The target is a bacterial PilZ domain-containing protein.

Target sequence: MAKNSQEQRRFPRVPAEKAVLVKKLGDESSETLAKTRMVGGGGCMFVHHESLGVGTAVELLISLPSRVIKAQGRVVWETVAQGGTVEVGVEFLDVSAKDRRALEAAVAGAVAAVS

Starting nanobody, numbered sequentially along the chain: QVQLVESGGGLVQAGGSLRLSCAASGATSSLDIMTWFRQAPGKEREFVAAVMWSDGFATYLPSVKGRFTISRDNAKNTVYLQMSSLKPEDTAVYYCGGLKTLGPLRADFIDYWGQGTQVTVSS

Folding the sequences together gives this model.
Amino acid sequence: MAKNSQEQRRFPRVPAEKAVLVKKLGDESSETLAKTRMVGGGGCMFVHHESLGVGTAVELLISLPSRVIKAQGRVVWETVAQGGTVEVGVEFLDVSAKDRRALEAAVAGAVAAVS
Amino acid sequence: QVQLVESGGGLVQAGGSLRLSCAASGATSSLDIMTWFRQAPGKEREFVAAVMWSDGFATYLPSVKGRFTISRDNAKNTVYLQMSSLKPEDTAVYYCGGLKTLGPLRADFIDYWGQGTQVTVSS
């Protein structure tokens, strides 16, 4: 129980489908419109039509119920799925406190919708 | 099977406005994304704007952001492109496009095309 404050600082990731525009930094012509599958305050997961590459810097515009946020992040894992699509995990590197609150509200809303 | 029909193009002076419409018919519930592309003479078809049918999330070509607005009307199965502060370089045939699944906003990934509507901006 002494670790509850550190666990409460973790950003829970939940199933949530949110529109996301995916931009590989330095390549403006490669924008892709996708949906997240998991969202949390510290990162997200989405399906992409091709590999972005682990370690790749991305800019994400994520459509949340309250507002569209801009999050810069890094691809931390990828898994090739059936049909040649790629599941992409991103860790957010630069999220303002206001944007984090919007992410946390969207997470809370997604949990309530499932229950 | 989806059919897309554009309208609203025409001749307008620089600084003017036009509103393009794209009426969708057929199995429109299968579409995730509606788009506008444009093609100027001698150039490749260029992405202009996209909107997600489900929630209205929109994105734009940087050079038109702030001047163009894409929107949808679910009751009419129609997507609009409101164009303002038009410039001669906006002259092109504008095409409505539809995507059945989420993906790249590039012409070779579009599942359905309209026939296009001409927009001409005079100086």
């Amino acid at each position: 129980m002494a670790k509850n404050s550190q666990e409460q600082r973790r950003f829970p990731r939940v199933p949530a489908e949110k529109a996301v525009l995916v931009k590989k930094l330095g390549d403006e012509s490669s924008e892709t419109l996708a949906k997240t599958r998991m969202v949390g305050g510290g990162g997200c997961m989405f399906v992409h039509h091709e590999s972005l590459g682990v370690g790749t810097a991305v800019e994400l515009l994520i459509s949340l119920p309250s507002r569209v946020i801009k999050a810069q992040g890094r691809v931390v894992w990828e898994t090739v799925a059936q049909g040649g699509t790629v599941e992409v995990g991103v860790e957010f590197l630069d999220v303002s406190a206001k944007d984090r609150r919007a992410l946390e509200a969207a997470v809370a809303g997604a949990v309530a919708a499932v229950s | 099977q989806v059919q897309l029909v554009e309208s609203g193009g025409g001749l307008v002076q620089a600084g003017g406005s036009l509103r393009l419409s794209c009426a969708a018919s057929g199995a429109t519930s299968s579409l995730d994304i509606m788009t506008w592309f444009r093609q100027a003479p001698g150039k490749e078809r260029e992405f202009v704007a996209a909107v997600m049918w489900s929630d209205g999330f929109a994105t734009y070509l940087p050079s038109v952001k702030g001047r163009f607005t894409i929107s949808r009307d679910n009751a009419k199965n129609t997507v609009y492109l409101q164009m303002s502060s038009l410039k001669p370089e906006d002259t092109a045939v504008y095409y409505c496009g539809g995507l059945k699944t989420l993906g790249p906003l590039r012409a070779d990934f579009i599942d359905y095309w309209g026939q296009g509507t001409q927009v001409t901006v005079s100086s």

None of these binders has been made or assayed, so every structure and binding effect is a prediction.

The first candidate combines two CDR2 mutations, Asp55 to Gln and Thr59 to Tyr. Computed binding goes up. Asp55 only grazes the target's Ala19 and Ser63, whereas Gln55 packs against Ala19 and hydrogen-bonds to its backbone. Thr59 meets only the target's Leu21, while the longer tyrosine also reaches Glu31 and Leu61. Either mutation could be responsible, and both enter the template.

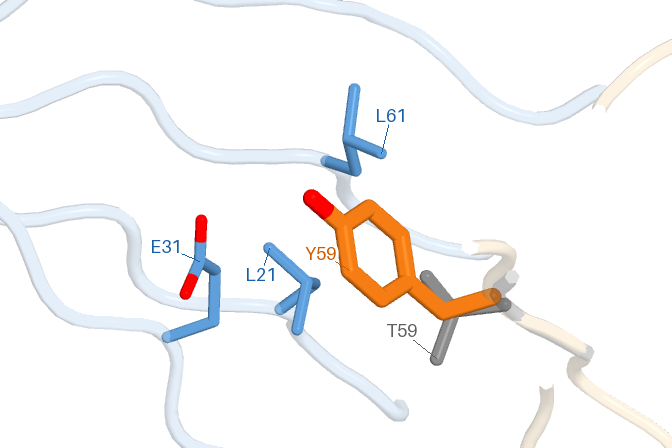
Thr59 to Tyr beside Leu21, Glu31 and Leu61, with the old side chain gray, the new one orange and target residues blue. Dashes in these pictures mark polar contacts in a single prediction; the text counts only contacts that most of the models share.

In CDR3, Gly103 to Met is predicted to be damaging. The backbone hydrogen bond to the target's Leu33 survives, but methionine adds no contact of its own. Elsewhere the binder gains contacts, including a salt bridge from Asp32 to the target's Lys35, while Phe57 loses the target's Leu21 and Leu102 loses Lys35. A side chain here may shift how the binder sits. Glycine stays.

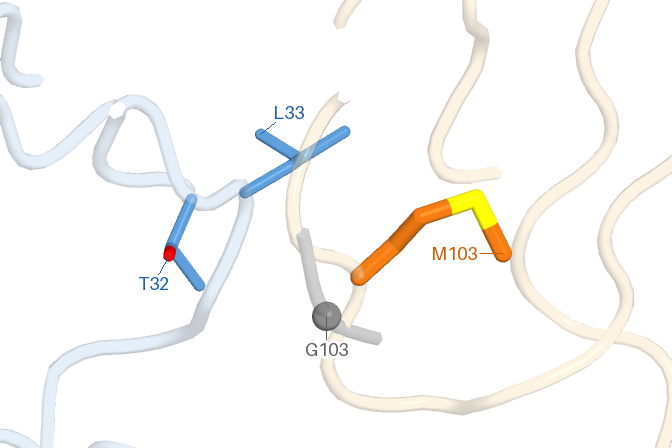
Gly103 to Met near the target's Thr32 and Leu33.

Next door, Pro104 to Gly sends computed binding sharply down. Proline packs against the target's His49, and without it no reliable complex emerges. Glycine offers no side chain for packing and probably loosens the loop, so the template keeps proline.

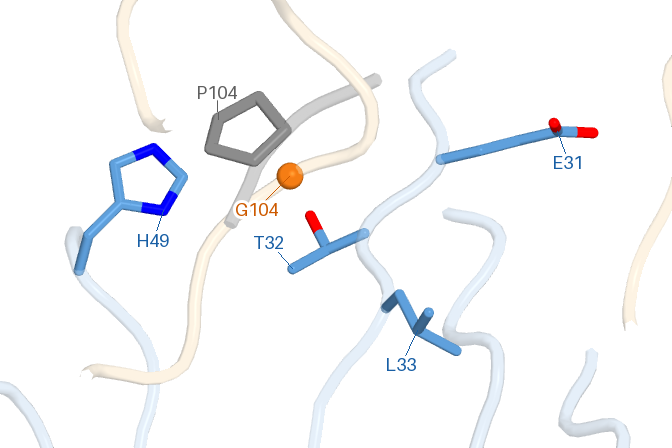
Pro104 to Gly with the target's Glu31, Thr32, Leu33 and His49.

Phe57 to Trp, in CDR2, is predicted to be severely damaging. Phenylalanine rests on a largely hydrophobic patch formed by the target's Ala19, Leu21, Leu33, Ser63 and Val68. The tryptophan candidate cannot be placed with confidence, perhaps because its larger ring does not fit there.

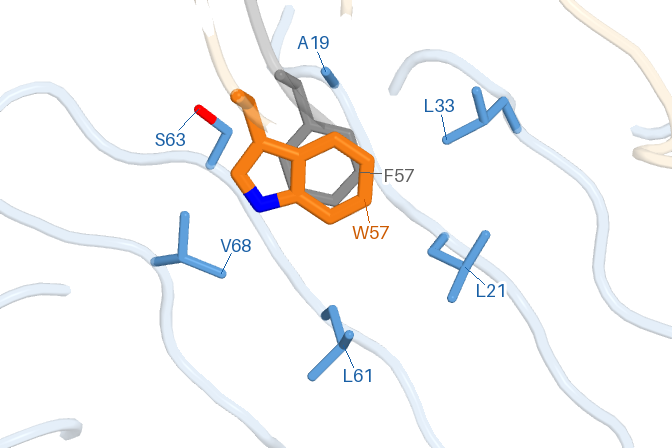
Phe57 to Trp among the target's Ala19, Leu21, Leu33, Ser63 and Val68.

With Phe57 to Leu, computed binding also falls steeply. Leucine retains only Val68 from that patch, and a new contact between the binder's Leu102 and the target's Leu33 does not compensate. The site seems to need phenylalanine's size and flat shape as well as its hydrophobicity, and Phe57 remains.

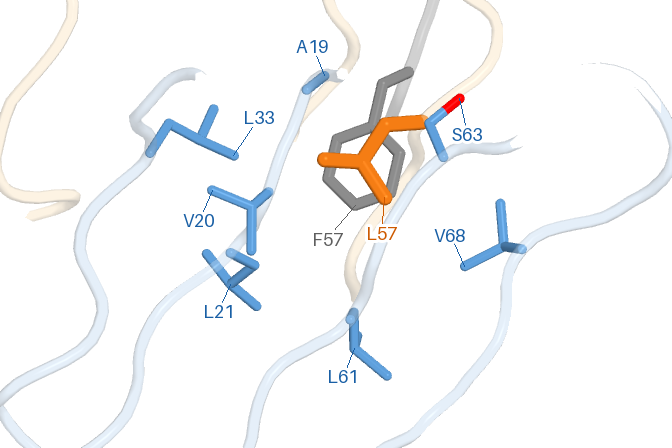
Phe57 to Leu facing the target's Ala19, Leu21, Leu33 and Val68.

Another CDR2 mutation, Ala50 to Asn, brings a large drop in computed binding and is discarded. Alanine just brushes the target's Leu33, and asparagine leaves the binding mode uncertain. A larger, polar group may be hard to accommodate beside that leucine.

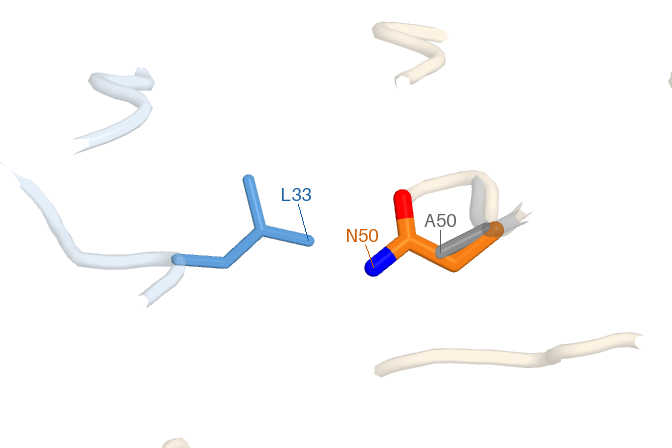
Ala50 to Asn near the target's Leu33, overlaid on the template's pose.

Met52 to Phe is predicted to be highly damaging. In this template, the CDR2 methionine lies against the target's Ala19 and Lys35, but phenylalanine yields no dependable arrangement. Methionine can probably bend into a space that a rigid ring cannot occupy, and it is retained.

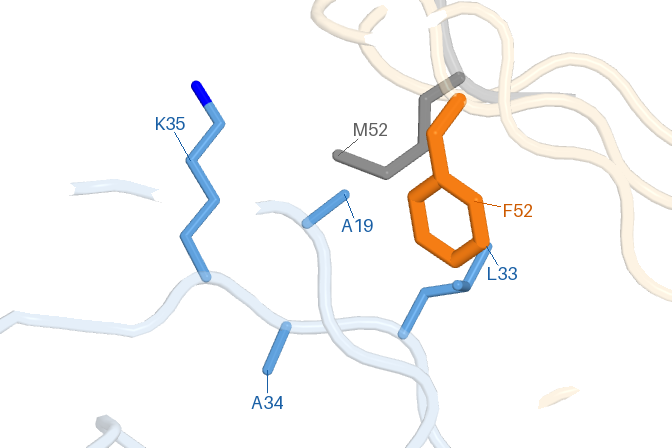
Met52 to Phe, superimposed on the template's pose, with the target's Ala19, Leu33 and Lys35.

Computed binding goes down with Pro104 to Lys. Lysine preserves the packing on the target's His49 and adds a salt bridge to Glu50. An exposed charge pair often gains little over contact with water, and this one may not repay the loss of proline's rigidity.

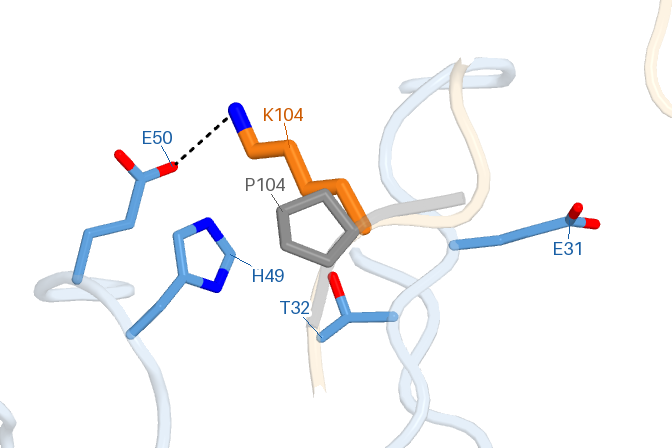
Pro104 to Lys beside the target's His49 and Glu50.

Pro104 to Tyr is predicted to be tolerated, with binding essentially unchanged. Tyrosine packs against the target's Ser30, His49 and Glu50 and hydrogen-bonds to Glu50, while the binder's Arg106 settles against the target's Ser29. These additions may merely offset what proline provides. With no clear gain, the template keeps Pro104.

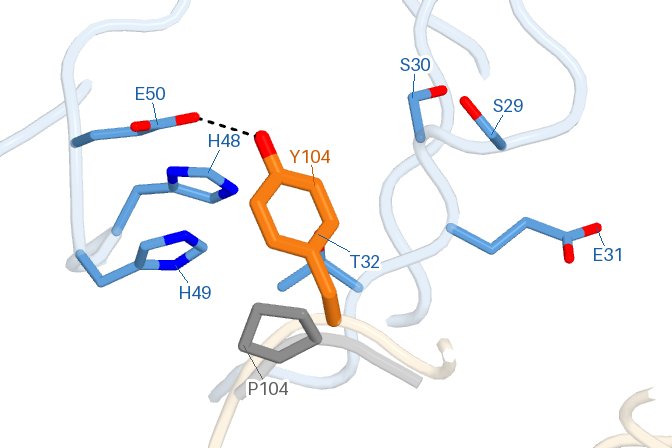
Pro104 to Tyr with the target's Ser30, His49 and Glu50.

In CDR1, Asp32 to Ala is predicted to be advantageous. Neither residue makes a lasting contact with the target, so contacts do not explain the gain. An effect on loop shape or overall charge is possible. Ala32 joins the template.

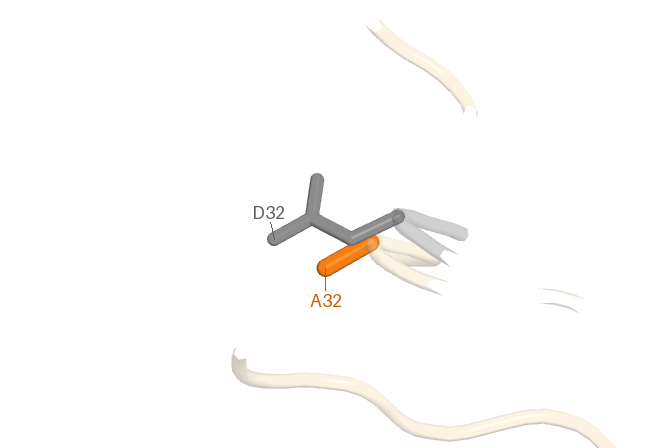
Asp32 to Ala, with no target residue near enough to draw.

Ser54 to Arg, in CDR2, raises computed binding. Serine hydrogen-bonds to the target's Lys35, whereas arginine finds no steady partner. The binder's Met52 also loses Lys35, and Gln55 loses its hydrogen bond to the backbone of the target's Ala19. These losses leave the improvement unexplained, but Arg54 is carried forward.

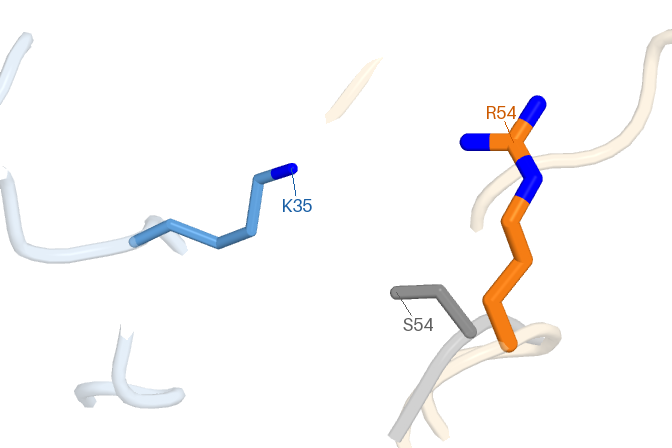
Ser54 to Arg near the target's Lys35.

The reversion Tyr59 to Thr lowers computed binding. In the current template, tyrosine packs against the target's Leu21, Glu31 and Leu61 and hydrogen-bonds to Glu31, while threonine reaches only Leu21. This isolates a contribution from Tyr59, which stays, though it does not tell us whether Gln55 helps too.

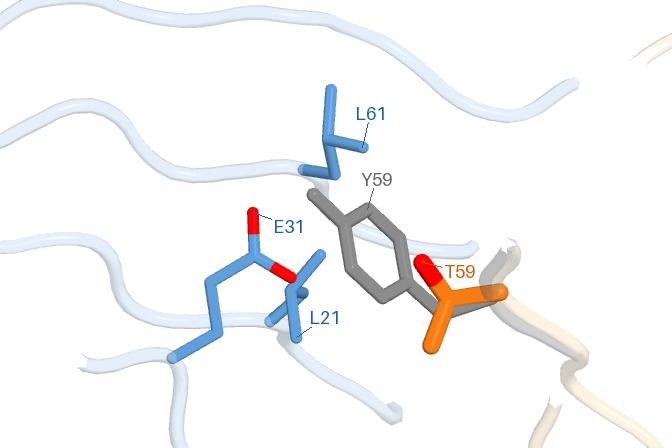
Tyr59 to Thr with the target's Leu21, Glu31 and Leu61.

Tyr59 to Phe is predicted to be very damaging. Phenylalanine keeps the ring but lacks the hydroxyl that can bond to the target's Glu31, and no convincing complex forms. Threonine lacks that bond too and suffers less, so part of the cost may come from placing a wholly nonpolar ring beside a charged residue.

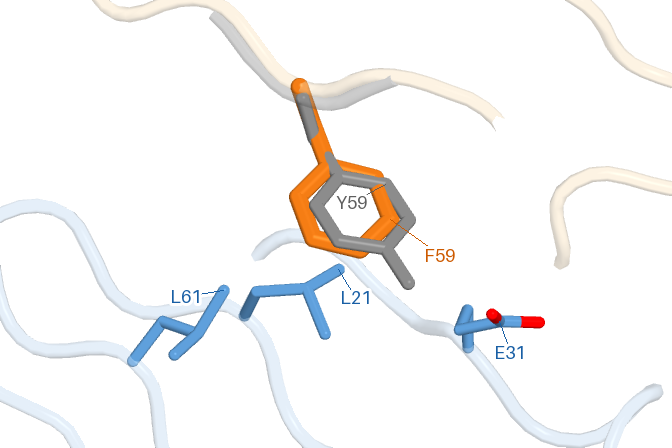
Tyr59 to Phe, laid onto the template's pose, beside the target's Leu21, Glu31 and Leu61.

Computed binding plunges with Leu105 to Ala in CDR3. Leucine packs against the target's Leu33 and forms a backbone hydrogen bond with Glu31. Alanine could in principle keep that bond, yet its candidate has no well-defined placement, suggesting that the hydrophobic side chain anchors this stretch. Leu105 is kept.

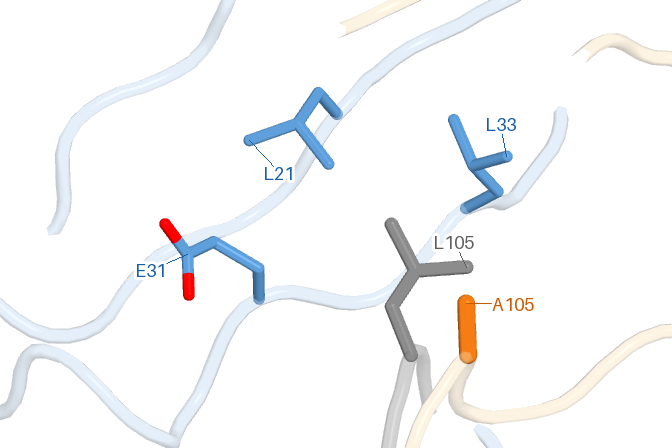
Leu105 to Ala on the template's pose, with the target's Leu21, Glu31 and Leu33.

Met52 to Phe returns on the updated template, and computed binding again goes far down. Methionine now packs against the target's Ala19 and Leu33, while phenylalanine still gives no trustworthy complex. The same result in both backgrounds supports a need for a slender, flexible side chain.

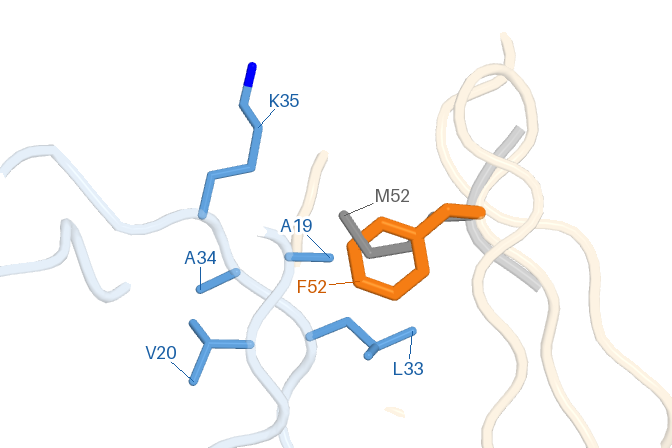
Met52 to Phe overlaid on the updated template's pose, near the target's Ala19 and Leu33.

Gly103 to Ala is predicted to be strongly damaging. Glycine's backbone pairs with that of the target's Leu33, and adding just a methyl group leaves the complex unresolved. Bulk alone cannot explain this, since methionine kept the bond in an earlier template. The loop may prefer a backbone conformation that glycine adopts most easily.

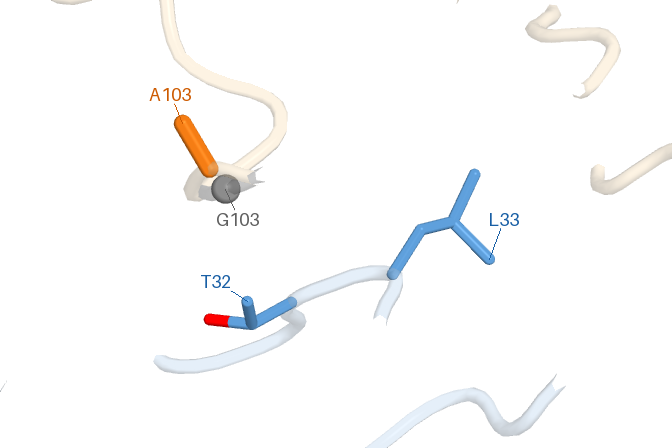
Gly103 to Ala beside the target's Thr32 and Leu33.

Pairing Phe57 to Ala with Leu105 to Asn cuts computed binding drastically. Both original side chains pack against the target's Leu33, and Phe57 also covers the surrounding patch. With one shortened and the other made polar, no credible binding mode remains. Lost hydrophobic packing is the likely cause, although the blame cannot be divided between the mutations.

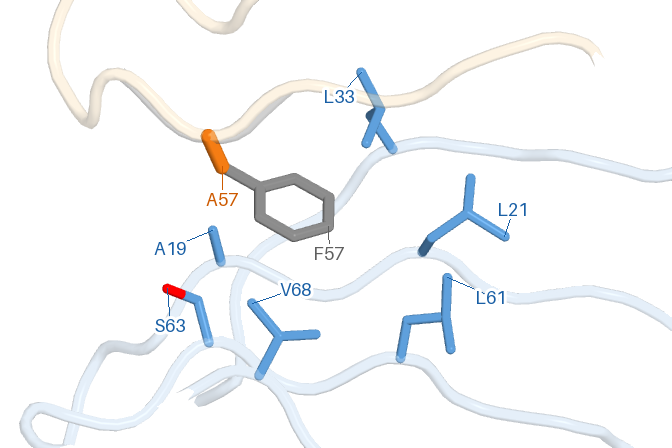
Phe57 to Ala, placed on the template's pose, with the target's Ala19, Leu21, Leu33 and Val68.

For Leu102 to Trp in CDR3, the prediction is heavily damaging. Tryptophan keeps leucine's contacts with the target's Ala34 and Lys35 and extends to Ala19 and Leu33, but the binder's Phe57 loses the target's Ser63. The large ring may intrude on surface that CDR2 already covers well. Leucine stays.

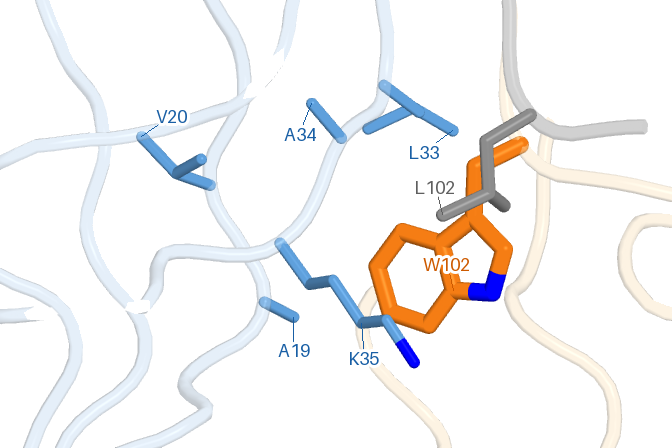
Leu102 to Trp against the target's Ala19, Leu33, Ala34 and Lys35.

Gly103 to Tyr together with Arg106 to Ser takes computed binding steeply down. In the template, Gly103 bonds to the backbone of the target's Leu33, and Arg106 only skims Ser29. The double mutant finds no reliable position and is set aside. Earlier results make the glycine replacement the likelier cause, but Arg106 is never changed alone.

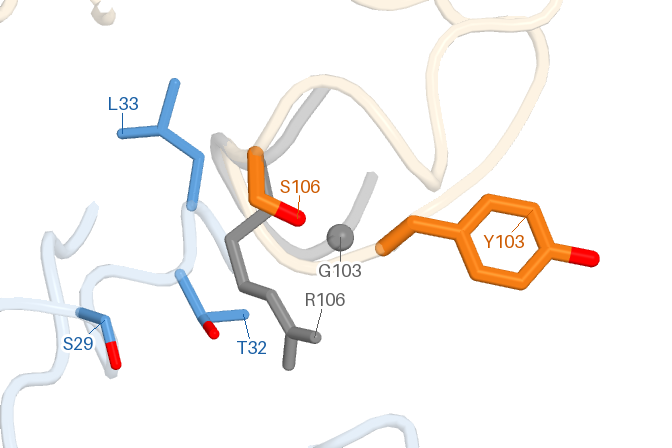
Gly103 to Tyr and Arg106 to Ser on the template's pose, near the target's Ser29, Thr32 and Leu33.

The best design carries Asp32 to Ala, Ser54 to Arg, Asp55 to Gln and Thr59 to Tyr. It is predicted to bind far better than the starting nanobody, with a confidently modelled interface.

Final sequence: QVQLVESGGGLVQAGGSLRLSCAASGATSSLAIMTWFRQAPGKEREFVAAVMWRQGFAYYLPSVKGRFTISRDNAKNTVYLQMSSLKPEDTAVYYCGGLKTLGPLRADFIDYWGQGTQVTVSS

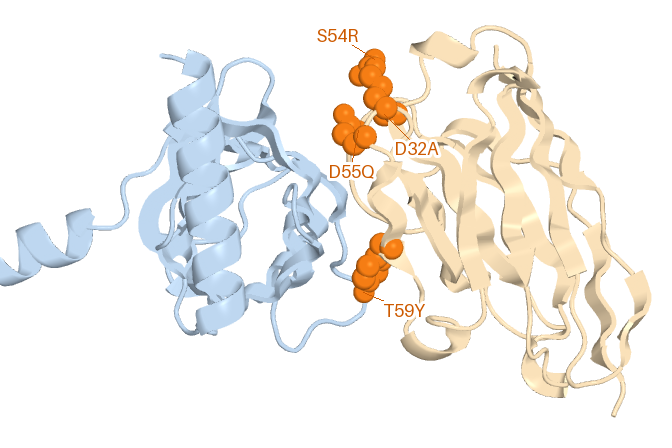
The final complex, with the target pale blue, the binder pale orange and side chains that differ from the start as orange spheres.

The predictions favor a binder that closely surrounds the target's Leu33, here with Ile33, Met52, Phe57 and Leu105. Binder position 57 suits phenylalanine, position 52 a flexible methionine, and position 105 a substantial hydrophobic side chain. Tyrosine at 59 spans the target's Leu21 and Leu61 while hydrogen-bonding to Glu31. In CDR3, Gly103 and Leu105 pair with the target's backbone at Leu33 and Glu31, Leu102 fits against the target's Ala34 and Lys35, and either proline or tyrosine at 104 covers its His49. Ala32 and Arg54 in the binder are also favored, for reasons the contacts do not reveal.

The same predictions argue against bulkier rings at binder positions 52, 57 and 102, smaller side chains at 57 and 105, and asparagine at 50. They also discourage replacing Gly103, removing the hydroxyl of Tyr59, or putting glycine or lysine at 104. On this target, extra contacts alone do not ensure better computed binding, and preserving the fit around its Leu33 appears to matter most.